The target was a bacterial ferredoxin.

Target sequence: MEFYEICFSPTGGTKKAADILAEQLSEEIHPVDLTDGKTDFSGISLKEEDAALIAVPSYGGRVPETAVKRLSQIKGNGAKAILVCVYGNRAYEDTLAELEDTAKAAGFRITAAVAAVAEHSIARQFAAGRPDSQDQAQLTEFAGKIRKKLSSGDTAEPAIPGNRPYKKAEGAGMVPKPDRNCVKCGICAEKCPVQAIDKEDPRKTDSSKCISCMRCISVCPHSARKVNSVMLAAVNTMLKKACSKRKECELYL

Starting minibinder: YSKEEKIKEVKKYAEEMMEIDDEKEMKKLFKKMAKIFGEDEDPEEREELLKEMEATFFSFFIIF

Backbone model:
Amino acid sequence: MEFYEICFSPTGGTKKAADILAEQLSEEIHPVDLTDGKTDFSGISLKEEDAALIAVPSYGGRVPETAVKRLSQIKGNGAKAILVCVYGNRAYEDTLAELEDTAKAAGFRITAAVAAVAEHSIARQFAAGRPDSQDQAQLTEFAGKIRKKLSSGDTAEPAIPGNRPYKKAEGAGMVPKPDRNCVKCGICAEKCPVQAIDKEDPRKTDSSKCISCMRCISVCPHSARKVNSVMLAAVNTMLKKACSKRKECELYL
Amino acid sequence: YSKEEKIKEVKKYAEEMMEIDDEKEMKKLFKKMAKIFGEDEDPEEREELLKEMEATFFSFFIIF
């Protein structure tokens, strides 16, 4: 029996939450990085006796389209799946329902689902520092319950929240651009999950491809890529009410 | 507008947008906010910024 951690995590928040769970569930973990645009995911095939933790962020209440496309290439072959959706303390809305449908279409059987909170990838003042020690304790407790279900032979699928049809999918929201500190090193273009950034001129970013994941901001060694500050102020104002109350991690078993 | 003044005006309109559930009124505030964003930009950057703003606010706050 092999254990896989299948993760889409452009800025690392999703991976942090996923790792807390995965490390409690297996001593040996096979990573599958859905963020990497250079991997051929169609060559990844699980066995029925295998298990996977499948983790994605919630973008606008949905699974990122890139993650859906790449997960759909993997052959689950009846392997058990633990679904994880990570969001920035506003809401995850239909993300777990969409992840359930995507994972089932890929051949996985759903054992459990988790909603976890991490620092908001765009408006980083919200849920700053999460997953924190309280989140870690909560996710560790969830992993214990999941481990018991896996060992018990219980095959009942959890009741996962969300609407069908899903909330309308959105285009690119905020597209980061370099400031005067950019030295055109090309790291942002190399790391972009969707190859939206021109390798030779990072000022040229294809807004039709950009998914607003903020990875290019997090990987820039000169901190030169930023979103428009007036735009960010508007977003922070609009998120303030929705993100003000601490939301807890959730388990569906 | 100065950068500080743009932020102040944008925060004002953002607060108003949170209280509206009429699509036509939302679009009017959208246009006012868009004008503030695009005032000092060159034409090509202004067009891109307006597209970003529409996608951002539409996805967060206009239709669900």

Every structure and outcome here was computed, so the verdicts reflect predicted interfaces rather than measured affinities.

## Trial 1: Lys11 to Glu

Let's talk about Lys11 to Glu, in the binder's first helix, where lysine only grazed the target's Ala233 and Thr237. Predicted binding was about the same, so the starting design remained the template, our best design so far. Glutamate grazed the same residues, while the binder's Glu15 met Thr237. Charge seemed to matter little at this edge.

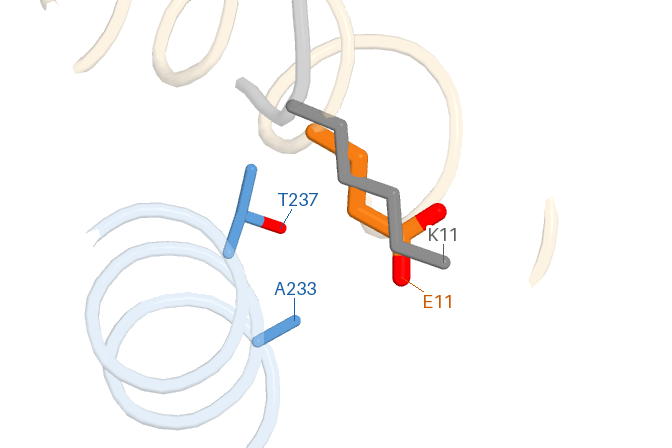
Lys11 to Glu, with the old side chain gray, the new one orange, and the target's Ala233 and Thr237 blue. These views use one predicted model apiece and draw its polar contacts as dashes; the description keeps to bonds found in a majority of the models.

## Trial 2: Met18 to Lys

Further along that helix, Met18 rested against the target's Met238. There was reason to expect that swapping it for lysine would weaken binding. The variant could not be docked reliably and was dropped. Losing a nonpolar contact may have contributed, but no contacts were available to confirm that.

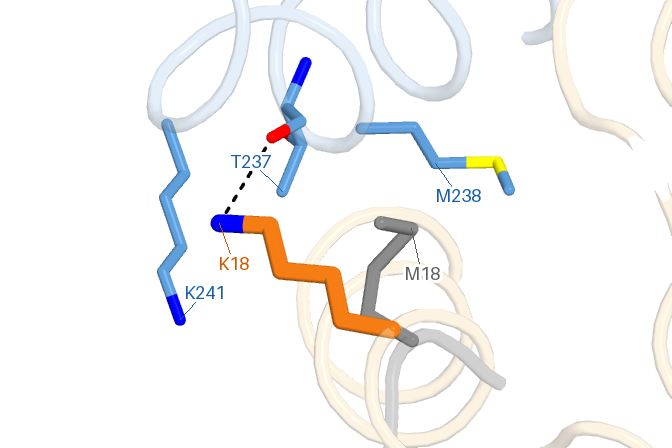
Met18 to Lys, near the target's Thr237, Met238 and Lys241.

## Trial 3: Phe58 to Met

A change was made to the binder's third helix: Phe58, which had no consistent target contact, became methionine. The predicted outcome was essentially no change, and the template stayed. Methionine reached the target's Glu170, but a nonpolar group probably gained little from a charged neighbor.

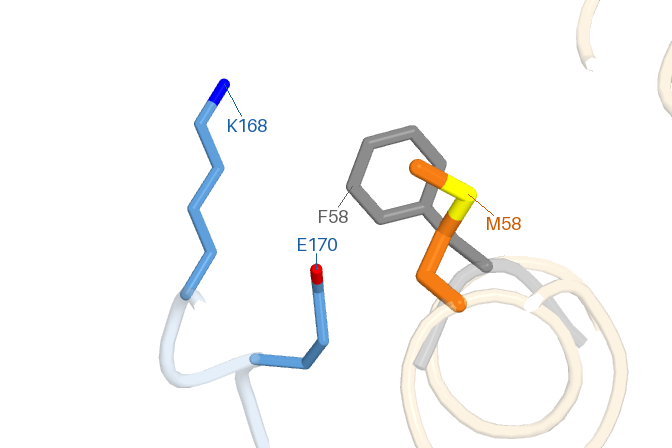
Phe58 to Met, near the target's Lys168 and Glu170.

## Trial 4: Phe57 to Tyr

Next door, Phe57 lay against the target's Ala234 and Met238. With Phe57 to Tyr, computed target engagement fell below the template's. No dependable pose emerged. Tyrosine adds only a hydroxyl, which may have lacked room or a hydrogen-bond partner on this nonpolar patch.

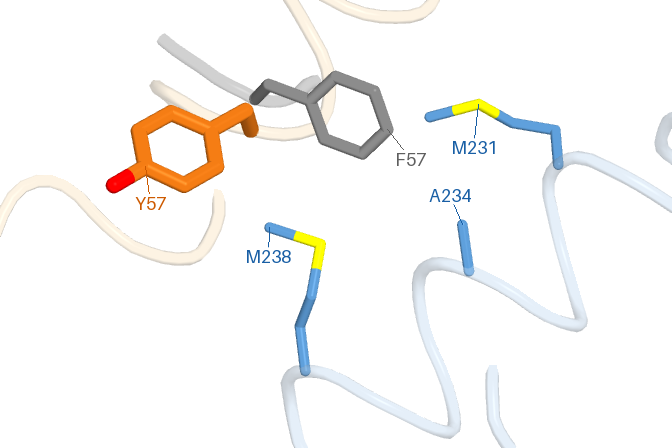
Phe57 to Tyr, near the target's Met231, Ala234 and Met238.

## Trial 5: Phe57 to Lys

Now consider Phe57 to Lys, replacing that same ring on the target's Ala234 and Met238. It was predicted to hurt binding and was set aside. The pose was again uncertain. Together, the two swaps suggested that this site disliked polar groups, charged or not.

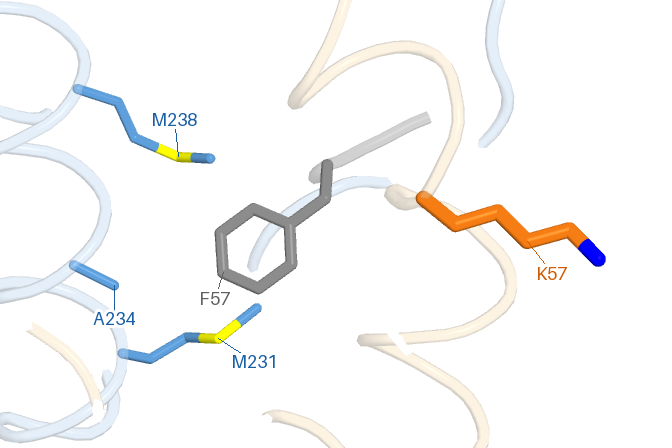
Phe57 to Lys, laid onto the template's pose, near the target's Met231, Ala234 and Met238.

## Trial 6: Met18 to Asp

Met18 to Asp revisited the methionine that touched the target's Met238. Binding was expected to be neither stronger nor weaker, and the template stood, although the variant had no trustworthy pose. Methionine therefore did not look essential. Aspartate might have suited the target's nearby Lys241 better than lysine did, but that was conjecture.

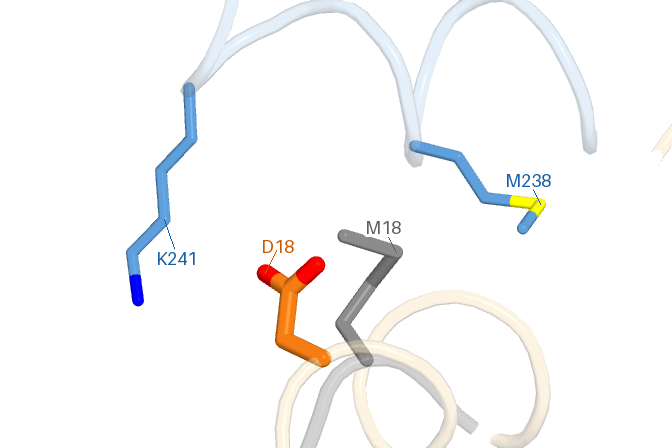
Met18 to Asp, near the target's Met238 and Lys241.

## Trial 7: Glu48 to Arg

In the third helix, Glu48, which just brushed the target's Lys177, was changed to arginine. The predicted outcome was an improvement, and this became the template.

Arg48 sat close to Lys177, and like charges normally repel, so the local contact did not explain the gain. Elsewhere, the binder's Glu19 formed a salt bridge with the target's Lys241, Glu15 settled against the target's Thr237, and Thr56 hydrogen-bonded to the backbone of the target's Met174. The benefit may have come from a shift in how the whole binder sat.

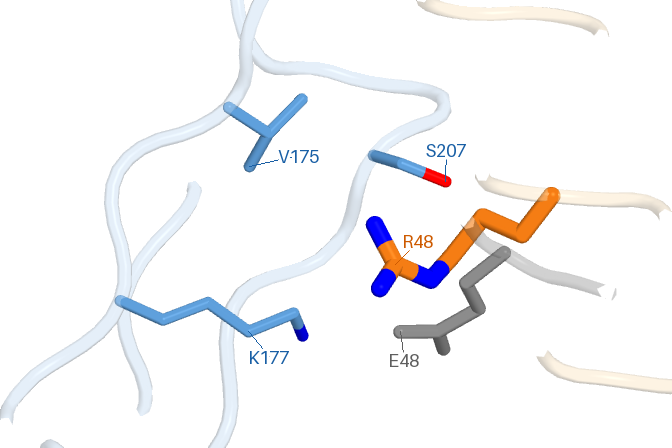
Glu48 to Arg, near the target's Val175, Lys177 and Ser207.

## Trial 8: Glu52 to Arg

One helical turn away, Glu52 nestled against Gly173 and Val175 in a target loop. Glu52 to Arg sharply reduced modelled engagement relative to the template. No credible pose was found. The longer, positive side chain may have been unable to fit against that loop.

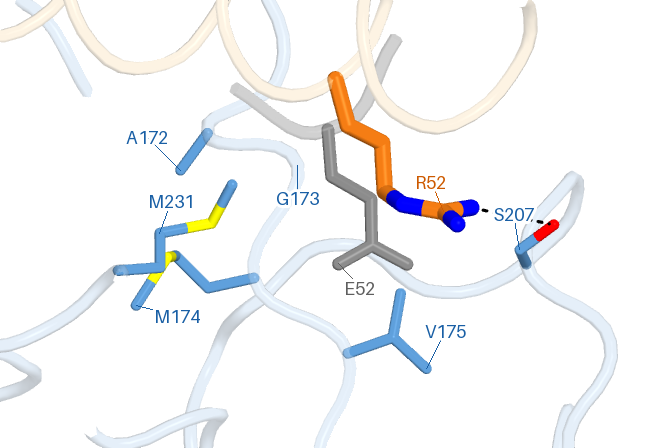
Glu52 to Arg, near the target's Ala172, Gly173, Met174, Val175, Ser207 and Met231.

## Trial 9: Ala55 to Leu

Let's turn to Ala55 to Leu, where alanine skimmed the target's loop from Glu170 to Gly173. The swap was predicted to hurt binding and was not kept. Leucine pressed on Gly173, and the binder's Ser59 hydrogen-bonded to the backbone of the target's Gly171, but Phe60 lost the target's Met238. The extra bulk perhaps nudged the helix away from a more useful contact.

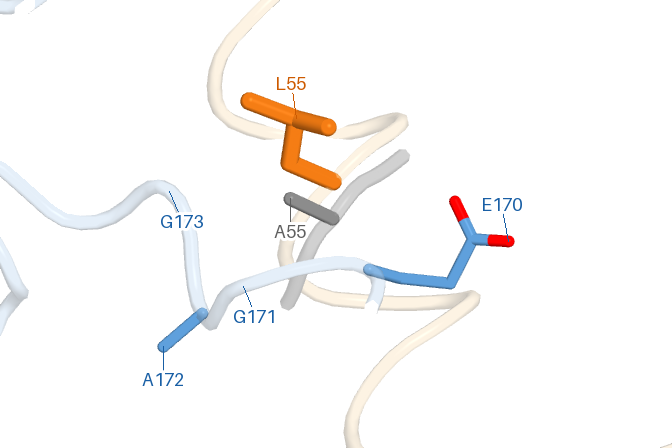
Ala55 to Leu, near the target's Glu170, Gly171, Ala172 and Gly173.

## Trial 10: Met53 to Gln

Met53, also in the third helix, made only glancing contact with the target's Met231. The prediction gave reason to expect much weaker binding from Met53 to Gln, so the template stayed. The variant's placement was unreliable. Glutamine is similar in size, which pointed to its polar amide as the likely problem.

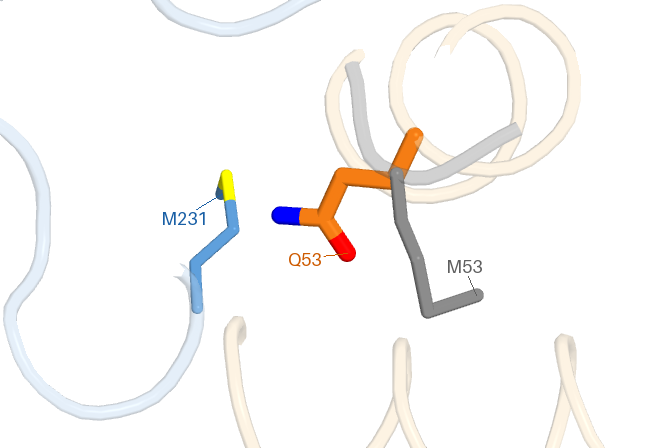
Met53 to Gln, near the target's Met231.

## Trial 11: Glu19 to Phe

Back in the first helix, Glu19, the salt-bridge partner of the target's Lys241, was changed to phenylalanine. The computed outcome was a decline, and the swap was discarded. The ring found no lasting contact. The binder's Met53 gained packing on the target's Met231, and Phe60 a backbone hydrogen bond to the target's Arg90, but these apparently did not offset the lost charge pair.

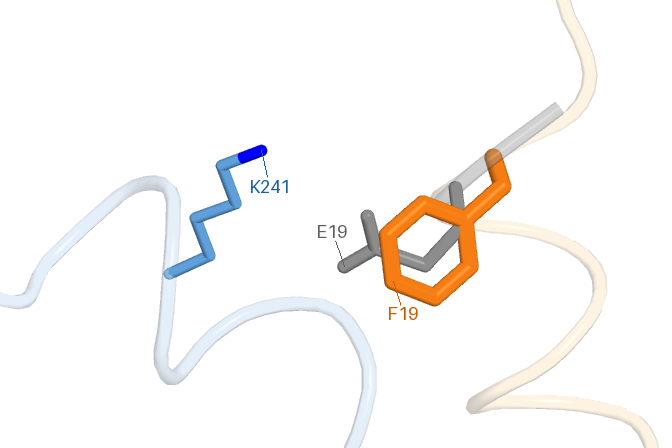
Glu19 to Phe, near the target's Lys241.

## Trial 12: Phe37 to Tyr

In the second helix, Phe37 leaned on the target's Val230 and Met231. With Phe37 to Tyr, predicted engagement was lower than the template's. Tyrosine kept those partners and added the target's Asn228. The binder's Met53 gained packing on Met231, while Phe60 lost the target's Met238. The larger, more polar ring may have disturbed the fit.

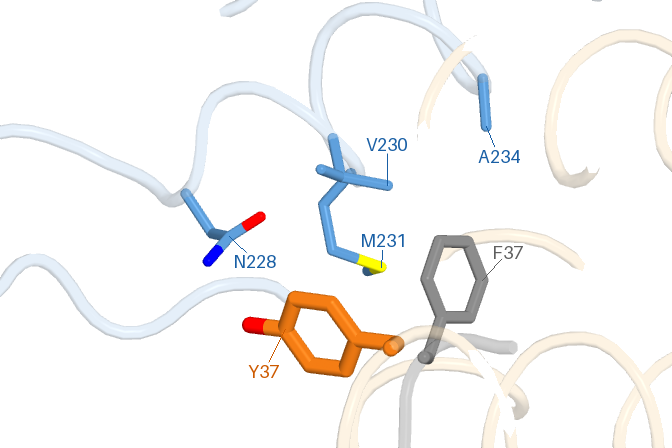
Phe37 to Tyr, near the target's Asn228, Val230, Met231 and Ala234.

## Trial 13: Met53 to Phe

Let's look at Met53 to Phe, at the position that scarcely reached the target's Met231. It was predicted to help binding and became the template.

The ring spread across Met231, Ala234, Val235 and Met238 on the target's helix, probably filling nonpolar space that methionine had left open. The binder's Phe37, Glu52 and Phe60 picked up contacts with the target's Ala234, Met174 and Arg90, respectively. Meanwhile, Phe57 lost Ala234, Phe60 lost Met238, and Glu19 lost its salt bridge, so none of those contacts appeared indispensable.

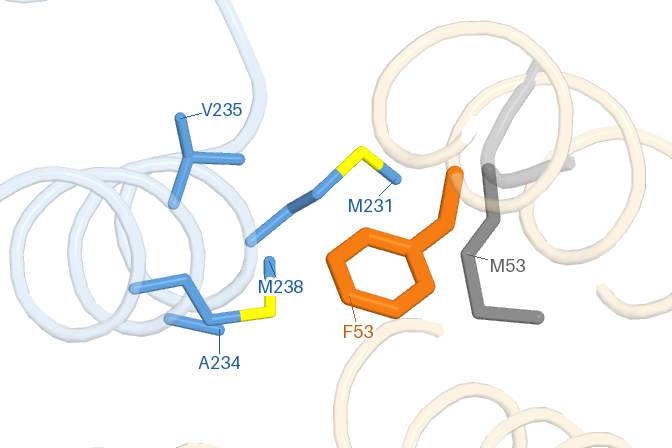
Met53 to Phe, near the target's Met231, Ala234, Val235 and Met238.

## Trial 14: Val10 to Leu

Val10, in the first helix, sat against the target's Val230 and Ala234. Val10 to Leu was expected to make binding far weaker and was rejected. Leucine held only Val230, while the binder's Ile7 lost Val230 and Phe37 lost Ala234. The longer side chain likely wedged apart a snug cluster.

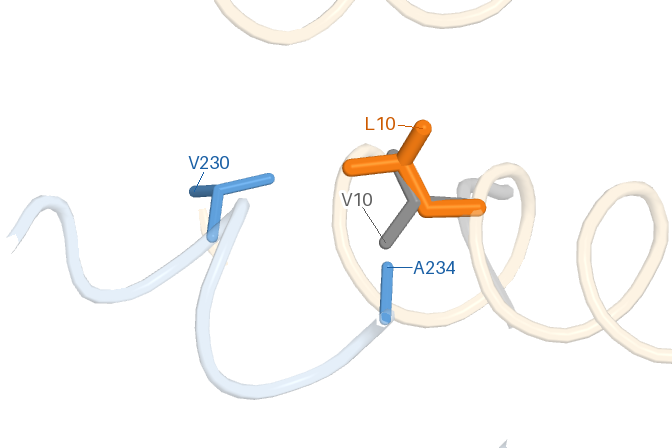
Val10 to Leu, near the target's Val230 and Ala234.

## Trial 15: Phe37 to Ile

Phe37 was changed to isoleucine. In this template, it touched the target's Val230, Met231 and Ala234 and made a backbone hydrogen bond to the target's Asn228. The predicted outcome was an improvement, giving a new template.

Isoleucine retained only Val230 and Met231, while the binder's Arg48 came to rest against the target's Lys177. The contacts alone did not account for the gain. Given tyrosine's result, a compact nonpolar side chain may simply have fitted better.

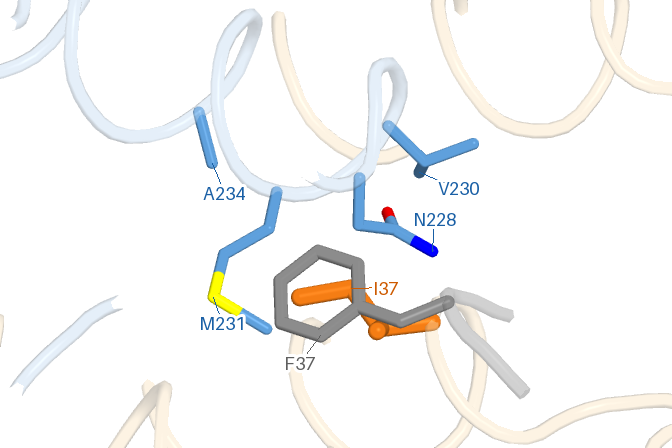
Phe37 to Ile, near the target's Asn228, Val230, Met231 and Ala234.

## Trial 16: Ile63 to Pro

In the binder's tail, Ile63 lightly touched the target's Arg90 and Glu93. Ile63 to Pro left computed engagement comparable to the template's and was not adopted. Proline made no persistent contact, suggesting that this position contributed little.

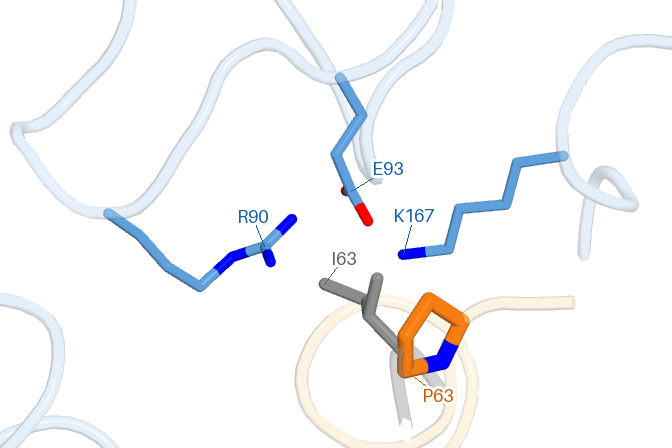
Ile63 to Pro, near the target's Arg90, Glu93 and Lys167.

## The best design and what the target wanted

The best design carried Glu48 to Arg, Met53 to Phe and Phe37 to Ile. It was predicted to bind far better than the starting design, with a confidently modelled interface.

Final sequence: YSKEEKIKEVKKYAEEMMEIDDEKEMKKLFKKMAKIIGEDEDPEERERLLKEFEATFFSFFIIF

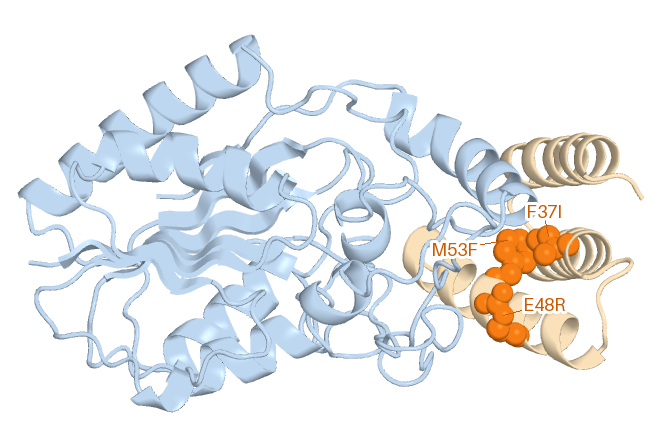
The final complex, with the target pale blue, the binder pale orange, and the side chains that differ from the start as orange spheres.

The predictions favored well-fitted nonpolar side chains along the target's helix from Val230 to Leu239. On the binder, that meant a small valine at 10, a compact isoleucine at 37, and phenylalanines at 53 and 57. Ile7, Phe60 and Phe61 extended this surface, though they were never varied.

Along the target's loop, the predictions favored keeping Ala55 small and retaining Glu52, which, like Thr56, hydrogen-bonded to the loop's backbone. They also preferred arginine at binder position 48, for unclear reasons, and glutamate over phenylalanine at 19. Positions 11, 58 and 63 tolerated the swaps tried.

The changes to avoid, by these predictions, were polar groups at binder positions 37, 53 and 57, added bulk at 10 and 55, and positive charge at 18 and 52.